Researcher: The target is an acyl carrier protein from Streptomyces.

Target sequence: MTASDLDHGNPAPRTAGSSPDEVRAWLIDCVAEHVRLPAEEIAPETPLAAYGLDSITAVSISIRIEDHFAITLDANAMWDHPTVAALAEMLSGRLLSAA

Starting minibinder: MSESRAELKERIEKALDSENPREELRKIMREHSGSHVLISVLIALVIEERDEKLWAQAKRIVRHYEKNGGGDEELIELISEFLEDFIKKRQ

Structure prediction before any mutation:
Amino acid sequence: MTASDLDHGNPAPRTAGSSPDEVRAWLIDCVAEHVRLPAEEIAPETPLAAYGLDSITAVSISIRIEDHFAITLDANAMWDHPTVAALAEMLSGRLLSAA
Amino acid sequence: MSESRAELKERIEKALDSENPREELRKIMREHSGSHVLISVLIALVIEERDEKLWAQAKRIVRHYEKNGGGDEELIELISEFLEDFIKKRQ
């Protein structure tokens, strides 16, 4: 029994289950779906362009991220953070700040 | 269509800076309306402009394109609205 079982009644804006590892895993699955590869072929440090990601698909992934995490991304987010690892780090920081 | 993304982007940028941007863009729209390459150029322009309204419109265009493909009348209207707002922003 942990102390945290009492405190979920506070209406603070939290994204439970959005640890850095969970965000990364979700992004791997999201990218894999969009480039039609198995998730195990998505390397977190490989530039997304190497998987044949074009600009339209990059915007599609941006939309999916916004919908899933309930956030708004800048137009450059996918280009400023061109790997799963970089995107996951940026998203994790954003979600922690919102908490 | 043999025109490259870079060539099309340059044509659109020249059209936006012309005396009659709406007329010049209309010519381009007749050649490329709803095409993958046109949408790719629009995305590049939004990234450079960093405008939140244009970005929101670009997301609507992409969502519609993926659902319905090119040539859809609503997609063409969304692209036309984007270009009109782009013209106004640069004026």

Modeller: All structures and changes in binding here are computed predictions, with nothing measured in the lab.

Researcher: With the starting design as the template, what does I39L+V62E do?

Modeller: It is predicted to bind far worse. In helix 3 of the binder, L39 keeps the isoleucine's contact with target I56. In helix 4, V62 rests against target V59, and its replacement hydrogen-bonds to target S60 but lies among the nonpolar I56, V59 and I63. Binder H36 and Y65 also lose contacts. Burying a charge could be costly, though the two mutations aren't separated.

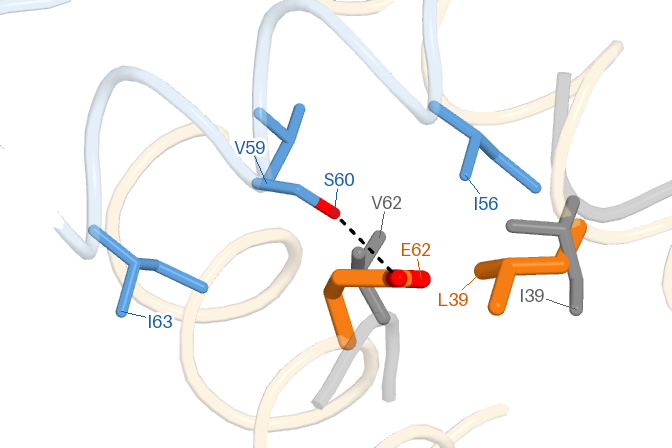
I39L+V62E near target I56, V59, S60 and I63, with old side chains in gray, new ones in orange and target residues in blue. Here and below, any dashes link polar atoms that lie close in one sampled model; the text counts only contacts that most of the models share.

Researcher: What about S40N, in helix 3?

Modeller: This mutant ranks lower. The serine only grazes target S55 and I56, while asparagine hydrogen-bonds to D54 and to the backbone of S55 and I56. The added bonds don't explain the drop, though the larger amide may be a tight fit or costly to strip of water.

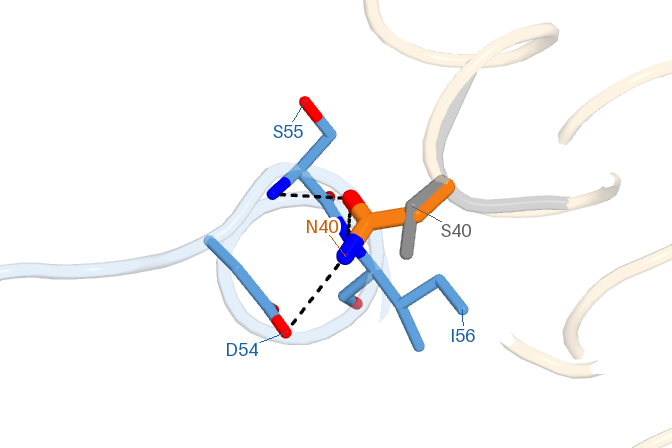
S40N beside target D54, S55 and I56, with the old binder laid onto the new pose.

Researcher: And V62L+E66D?

Modeller: Predicted binding is far worse, and the binder can no longer be placed reliably. In the template, V62 meets target V59, and binder E66, further along helix 4, hydrogen-bonds to target S60. Leucine adds bulk and aspartate shortens the reach, but without a trustworthy structure I can't blame either.

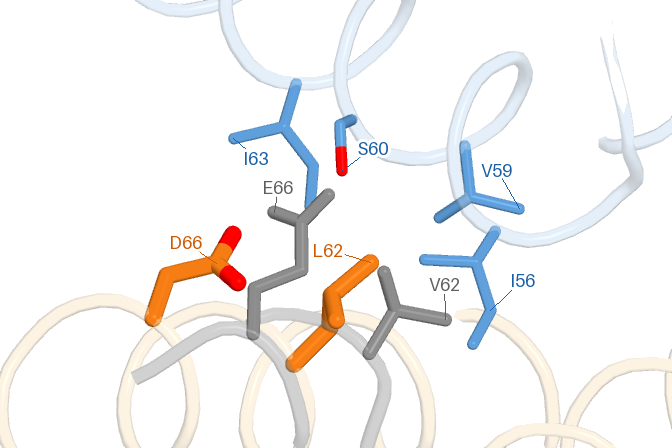
V62L+E66D with target I56, V59, S60 and I63.

Researcher: How does E66K fare?

Modeller: It ranks about level with the template. Lysine lies against target S60 without the glutamate's hydrogen bond. Neither that bond nor the negative charge seems essential.

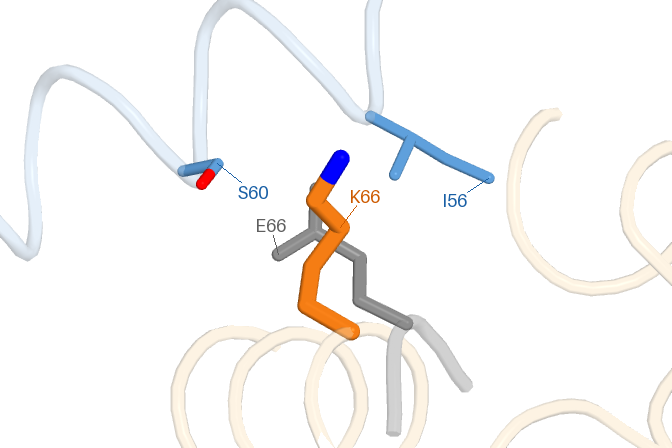
E66K near target I56 and S60.

Researcher: What happens with I43L?

Modeller: It is predicted to bind worse. Both side chains reach from helix 3 to target S55, I56 and V59, although in the mutant binder W55 loses touch with target S62. The isomers are similarly hydrophobic, so I infer that isoleucine's branching fits this patch more closely.

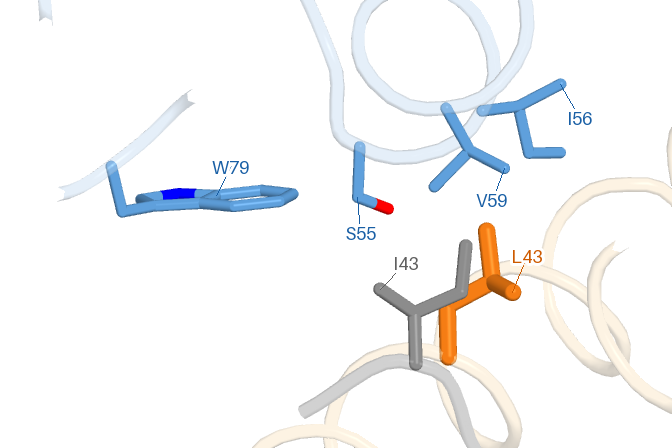
I43L with target S55, I56, V59 and W79.

Researcher: How about H36K+E66L?

Modeller: The ranking hardly moves. In helix 3, lysine turns the histidine's hydrogen bond with target D54 into a salt bridge and still touches target I56. L66 rests against target S60 without bonding to it. The new charge pair brings no net gain in this combination.

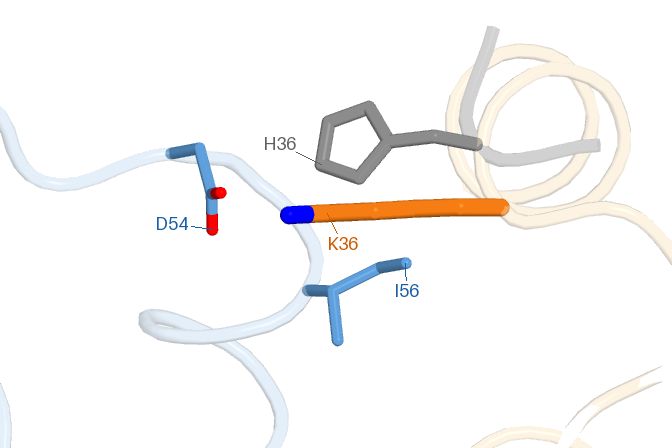
H36K beside target D54 and I56.

Researcher: And K59H, in helix 4?

Modeller: Predicted binding is essentially unchanged. The lysine lies along target I63 and forms a salt bridge with target E66. Histidine keeps I63, adds target V59 and hydrogen-bonds to target S62 and E66. One set of polar contacts apparently substitutes for the other.

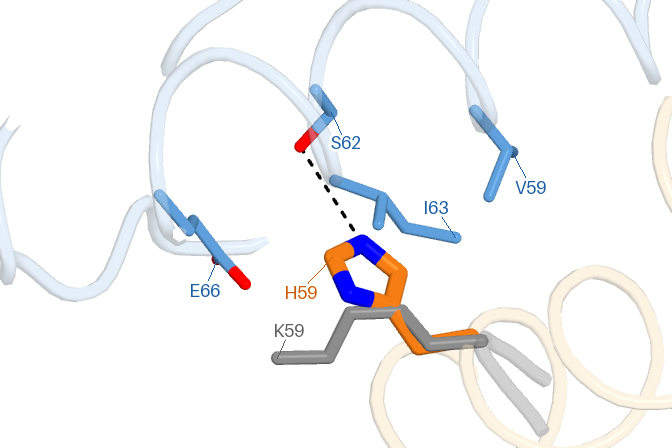
K59H among target V59, S62, I63 and E66.

Researcher: What does Y65A do?

Modeller: It ranks lower. The tyrosine in helix 4 covers part of target I56, and alanine is too short to keep hold of the target. A new hydrogen bond from binder S40 to target S55 doesn't make up the difference, which suggests that covering I56 is worthwhile.

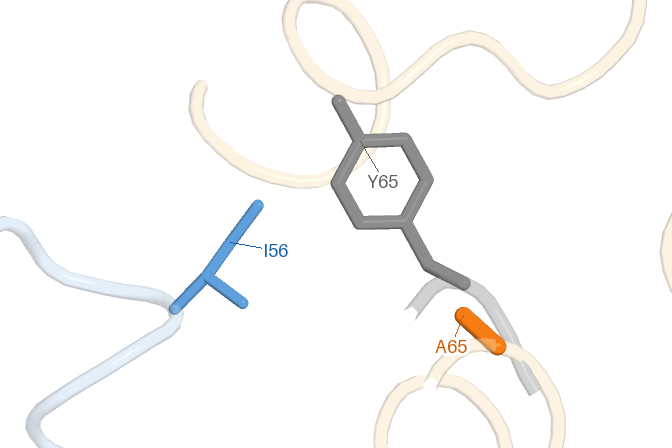
Y65A near target I56.

Researcher: What comes of I47L+E52A?

Modeller: The mutant is on a par with the template. I47, in helix 3, touches target W79, and leucine extends that contact to target A75 and N76. In helix 4, A52 removes a negative charge close to target D74 but makes no lasting contact itself. Either both mutations are neutral or their effects cancel.

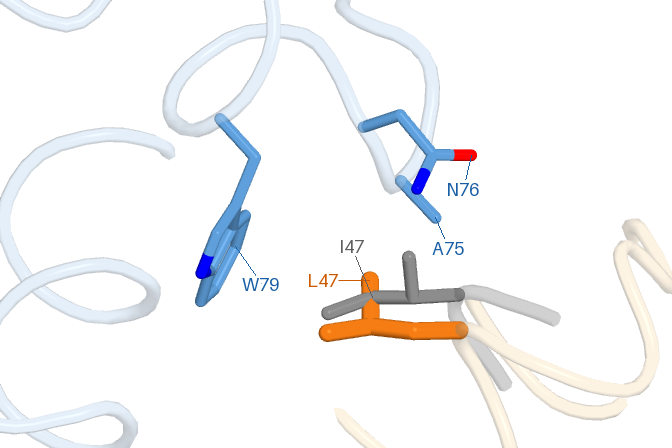
I47L beside target A75, N76 and W79.

Researcher: And E52N+E66G?

Modeller: That pair is predicted to bind worse. Asparagine also removes the charge near target D74, while glycine gives up the bond to target S60, and neither engages the target. Since lysine is tolerated at binder position 66, the lost bond is an unlikely cause. Glycine may loosen helix 4, but its effect isn't isolated.

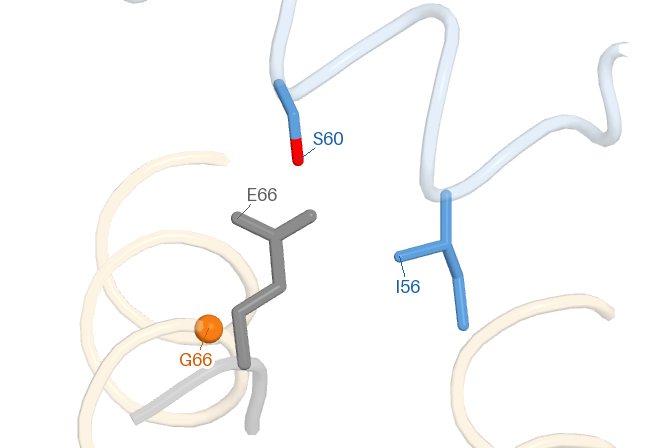
E66G near target I56 and S60.

Researcher: What about W55K?

Modeller: It ranks far lower. The tryptophan in helix 4 spreads across target V59, S62, D74 and A75 and hydrogen-bonds to the backbone of L73. Lysine gains a salt bridge with D74 and a hydrogen bond to N76, but lets go of V59, S62 and L73. A thin, charged chain seems a poor substitute for the broad indole ring.

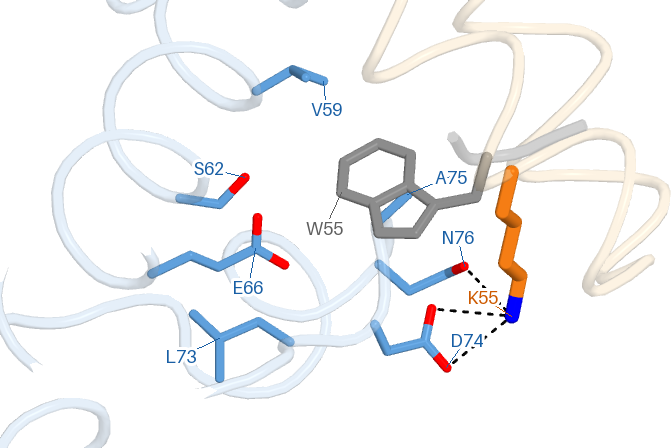
W55K with target V59, S62, E66, L73, D74, A75 and N76.

Researcher: How does W55M+E66Y compare?

Modeller: Predicted binding is worse. Of the tryptophan's partners on the target, methionine retains only A75. Y66 settles against target I56 and S60, while binder Y65 loses I56. Losing the indole is a plausible cause, as with W55K, but the new tyrosine could contribute.

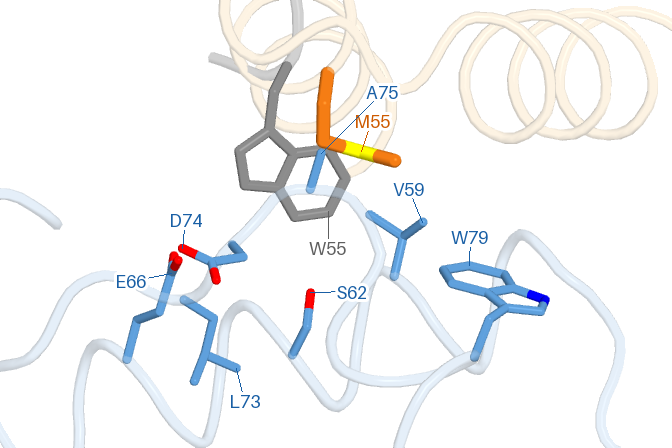
W55M with target V59, S62, E66, L73, D74, A75 and W79.

Researcher: And I47L alone?

Modeller: It is predicted to bind better and becomes the template. Where isoleucine touches target W79, leucine lies against target S55 and V59 and bonds to W79 through its backbone. Binder S40 and R50 gain contacts, while I43 gives some up. The leucine seems to seat helix 3 differently. E52 in this structure hydrogen-bonds to the backbone of target A75, which may explain why adding E52A erases the gain.

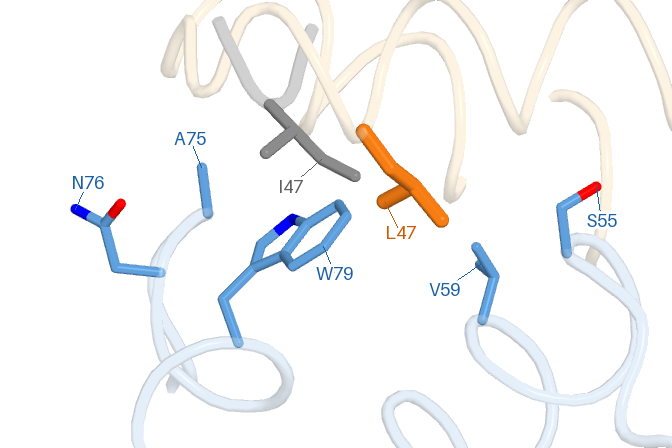
I47L with target S55, V59, A75, N76 and W79.

Researcher: From there, what does L47R+E52N do?

Modeller: It ranks higher and takes over as the template. Arginine leaves target S55 and V59 to lie along A75, N76 and W79, hydrogen-bonding to N76 through both side chain and backbone. Binder R50 loses its bond to N76, and I43 regains target I56 and V59. N52 gives up the glutamate's contacts with target D74 and A75 but also ends the like-charge pairing. Arginine's long stem and polar tip plausibly suit this loop, though the gain belongs to the pair.

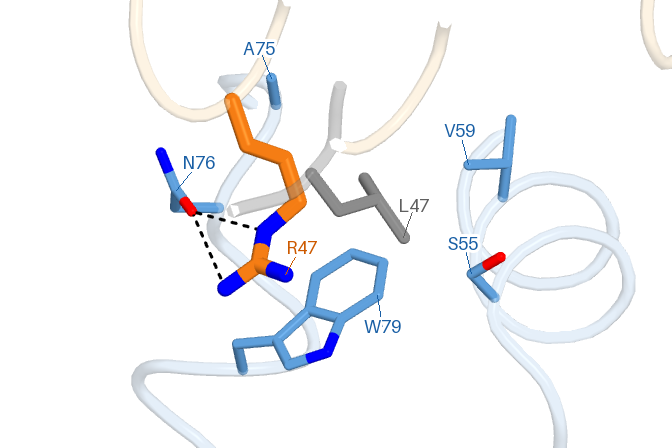
L47R with target S55, V59, A75, N76 and W79.

Researcher: What about H36R on that template?

Modeller: There is no real change in rank. Like lysine earlier, arginine replaces the hydrogen bond to target D54 with a salt bridge and keeps touching target I56. A polar partner for D54 seems sufficient, with no bonus for a full charge.

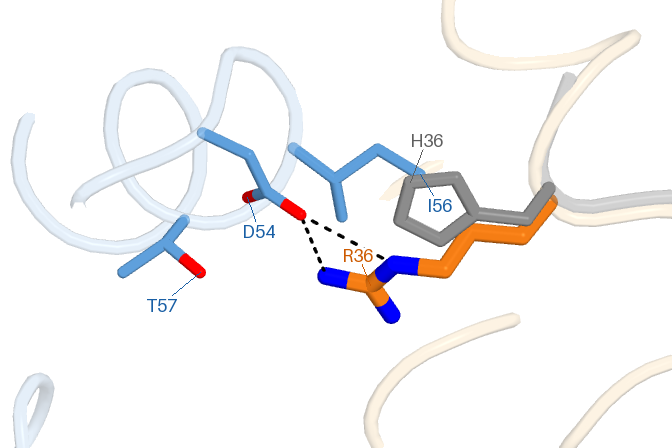
H36R near target D54, I56 and T57.

Researcher: And E49A?

Modeller: It is predicted to bind about as well as the template. Neither glutamate nor alanine at this helix 3 position stays in contact with the target, so there is probably little to gain or lose.

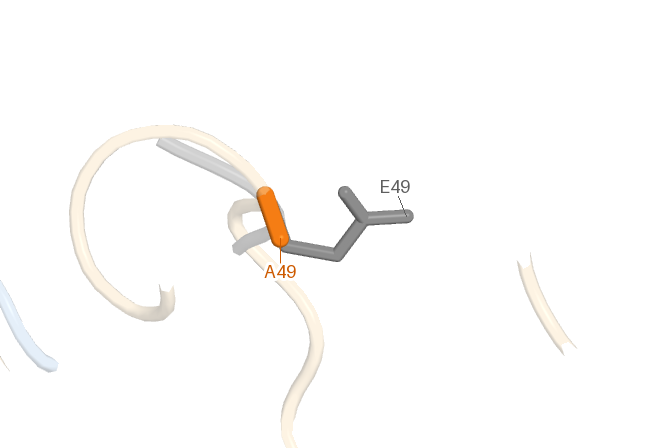
E49A, with no target residue close enough to be drawn.

Researcher: How does R47F fare?

Modeller: It ranks far lower. Phenylalanine keeps target W79 but abandons A75 and the bonds to N76, turning toward S55, A58 and V59. Binder H36 loses its bond to target D54, and both I43 and Y65 lose target I56. Leucine is accepted in a similar spot, so I suspect the rigid ring's bulk, which may push the binder out of register.

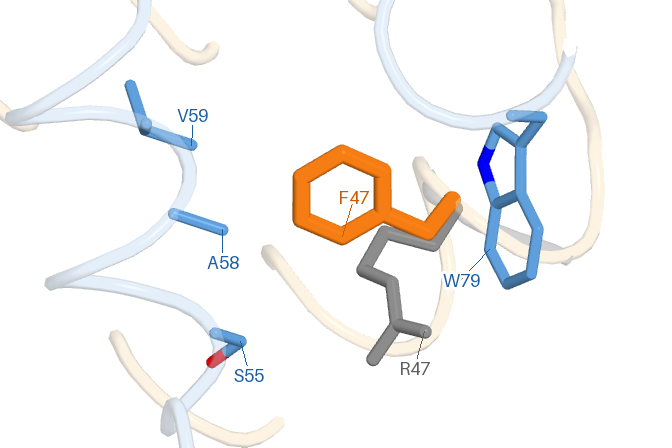
R47F with target S55, A58, V59 and W79, with the old binder laid onto the new pose.

Researcher: What does E66L do by itself?

Modeller: Predicted binding stays about the same. In this template the glutamate only brushes target I56 and S60. Leucine sits more firmly against both, while binder V62 loses target I63. Added hydrophobic contact here seems to buy little.

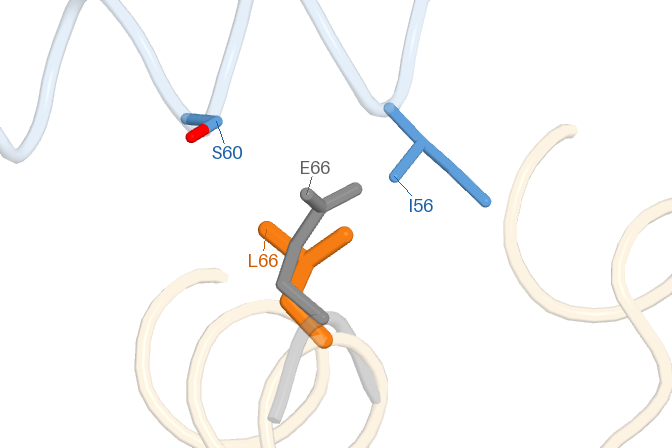
E66L beside target I56 and S60.

Researcher: And R47Y+V62A?

Modeller: It is predicted to bind far worse, with no dependable placement on the target. The mutations remove the arginine that bonds to target N76 and trim the valine that meets target V59 and I63. Tyrosine may share phenylalanine's problem and alanine may leave a gap, but I can't apportion the loss.

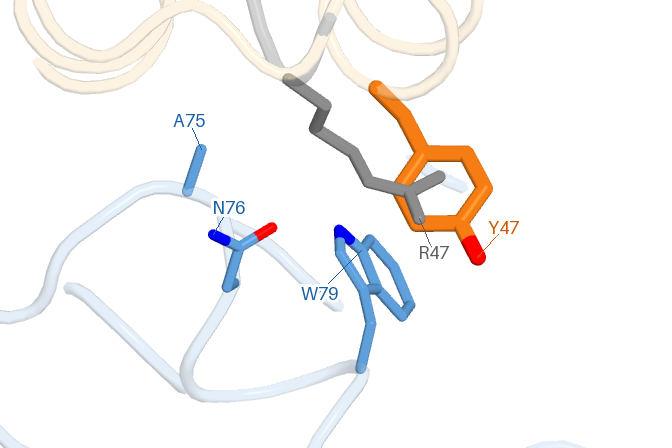
R47Y with target A75, N76 and W79.

Researcher: Which design ranks highest overall?

Modeller: The template from L47R+E52N, which amounts to I47R+E52N on the starting design. It is predicted to bind better than the start, and its modelled interface is confident.

Its sequence is: MSESRAELKERIEKALDSENPREELRKIMREHSGSHVLISVLIALVREERDNKLWAQAKRIVRHYEKNGGGDEELIELISEFLEDFIKKRQ

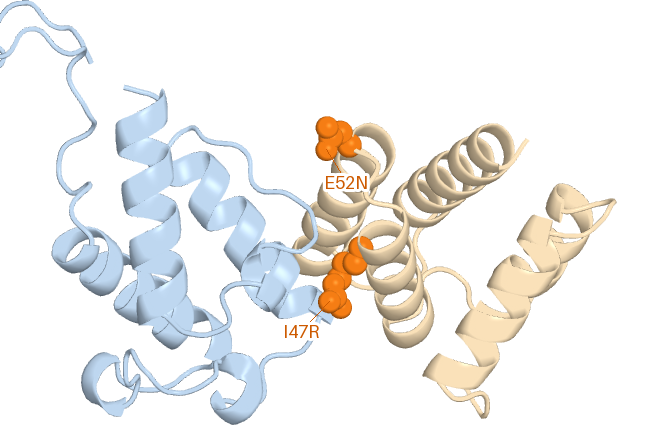
The whole final complex, with the target in pale blue, the binder in pale orange and side chains that differ from the start as orange spheres.

Researcher: So what does this target want from a binder?

Modeller: The predictions favor closely fitted nonpolar cover for target I56, V59 and I63, supplied by binder I39, I43, V62 and Y65. Isoleucine beats leucine at 43, and tyrosine beats alanine at 65. Valine is the safe choice at 62, since every mutant changing it ranks far lower, though always with a second mutation present. Position 55 favors tryptophan, spanning target V59 to A75 and bonding to the backbone of L73.

Near target N76 and W79, the best-ranked design combines arginine at binder position 47 with a neutral asparagine at 52. Leucine at 47 also improves on isoleucine when E52 is kept.

The polar contacts are more forgiving. Histidine, lysine or arginine at binder 36 can partner target D54, and lysine or histidine at 59 can partner target E66. Binder R63 pairs with target D67 but is never varied. Position 66 accepts glutamate, lysine or leucine, and 49 accepts alanine.

The predictions argue against aromatic rings at 47, asparagine at 40, losing the tryptophan at 55 and, more tentatively, a charge at 62 or glycine at 66. Extra hydrogen bonds and salt bridges alone don't lift the ranking, and this target appears to care more about shape.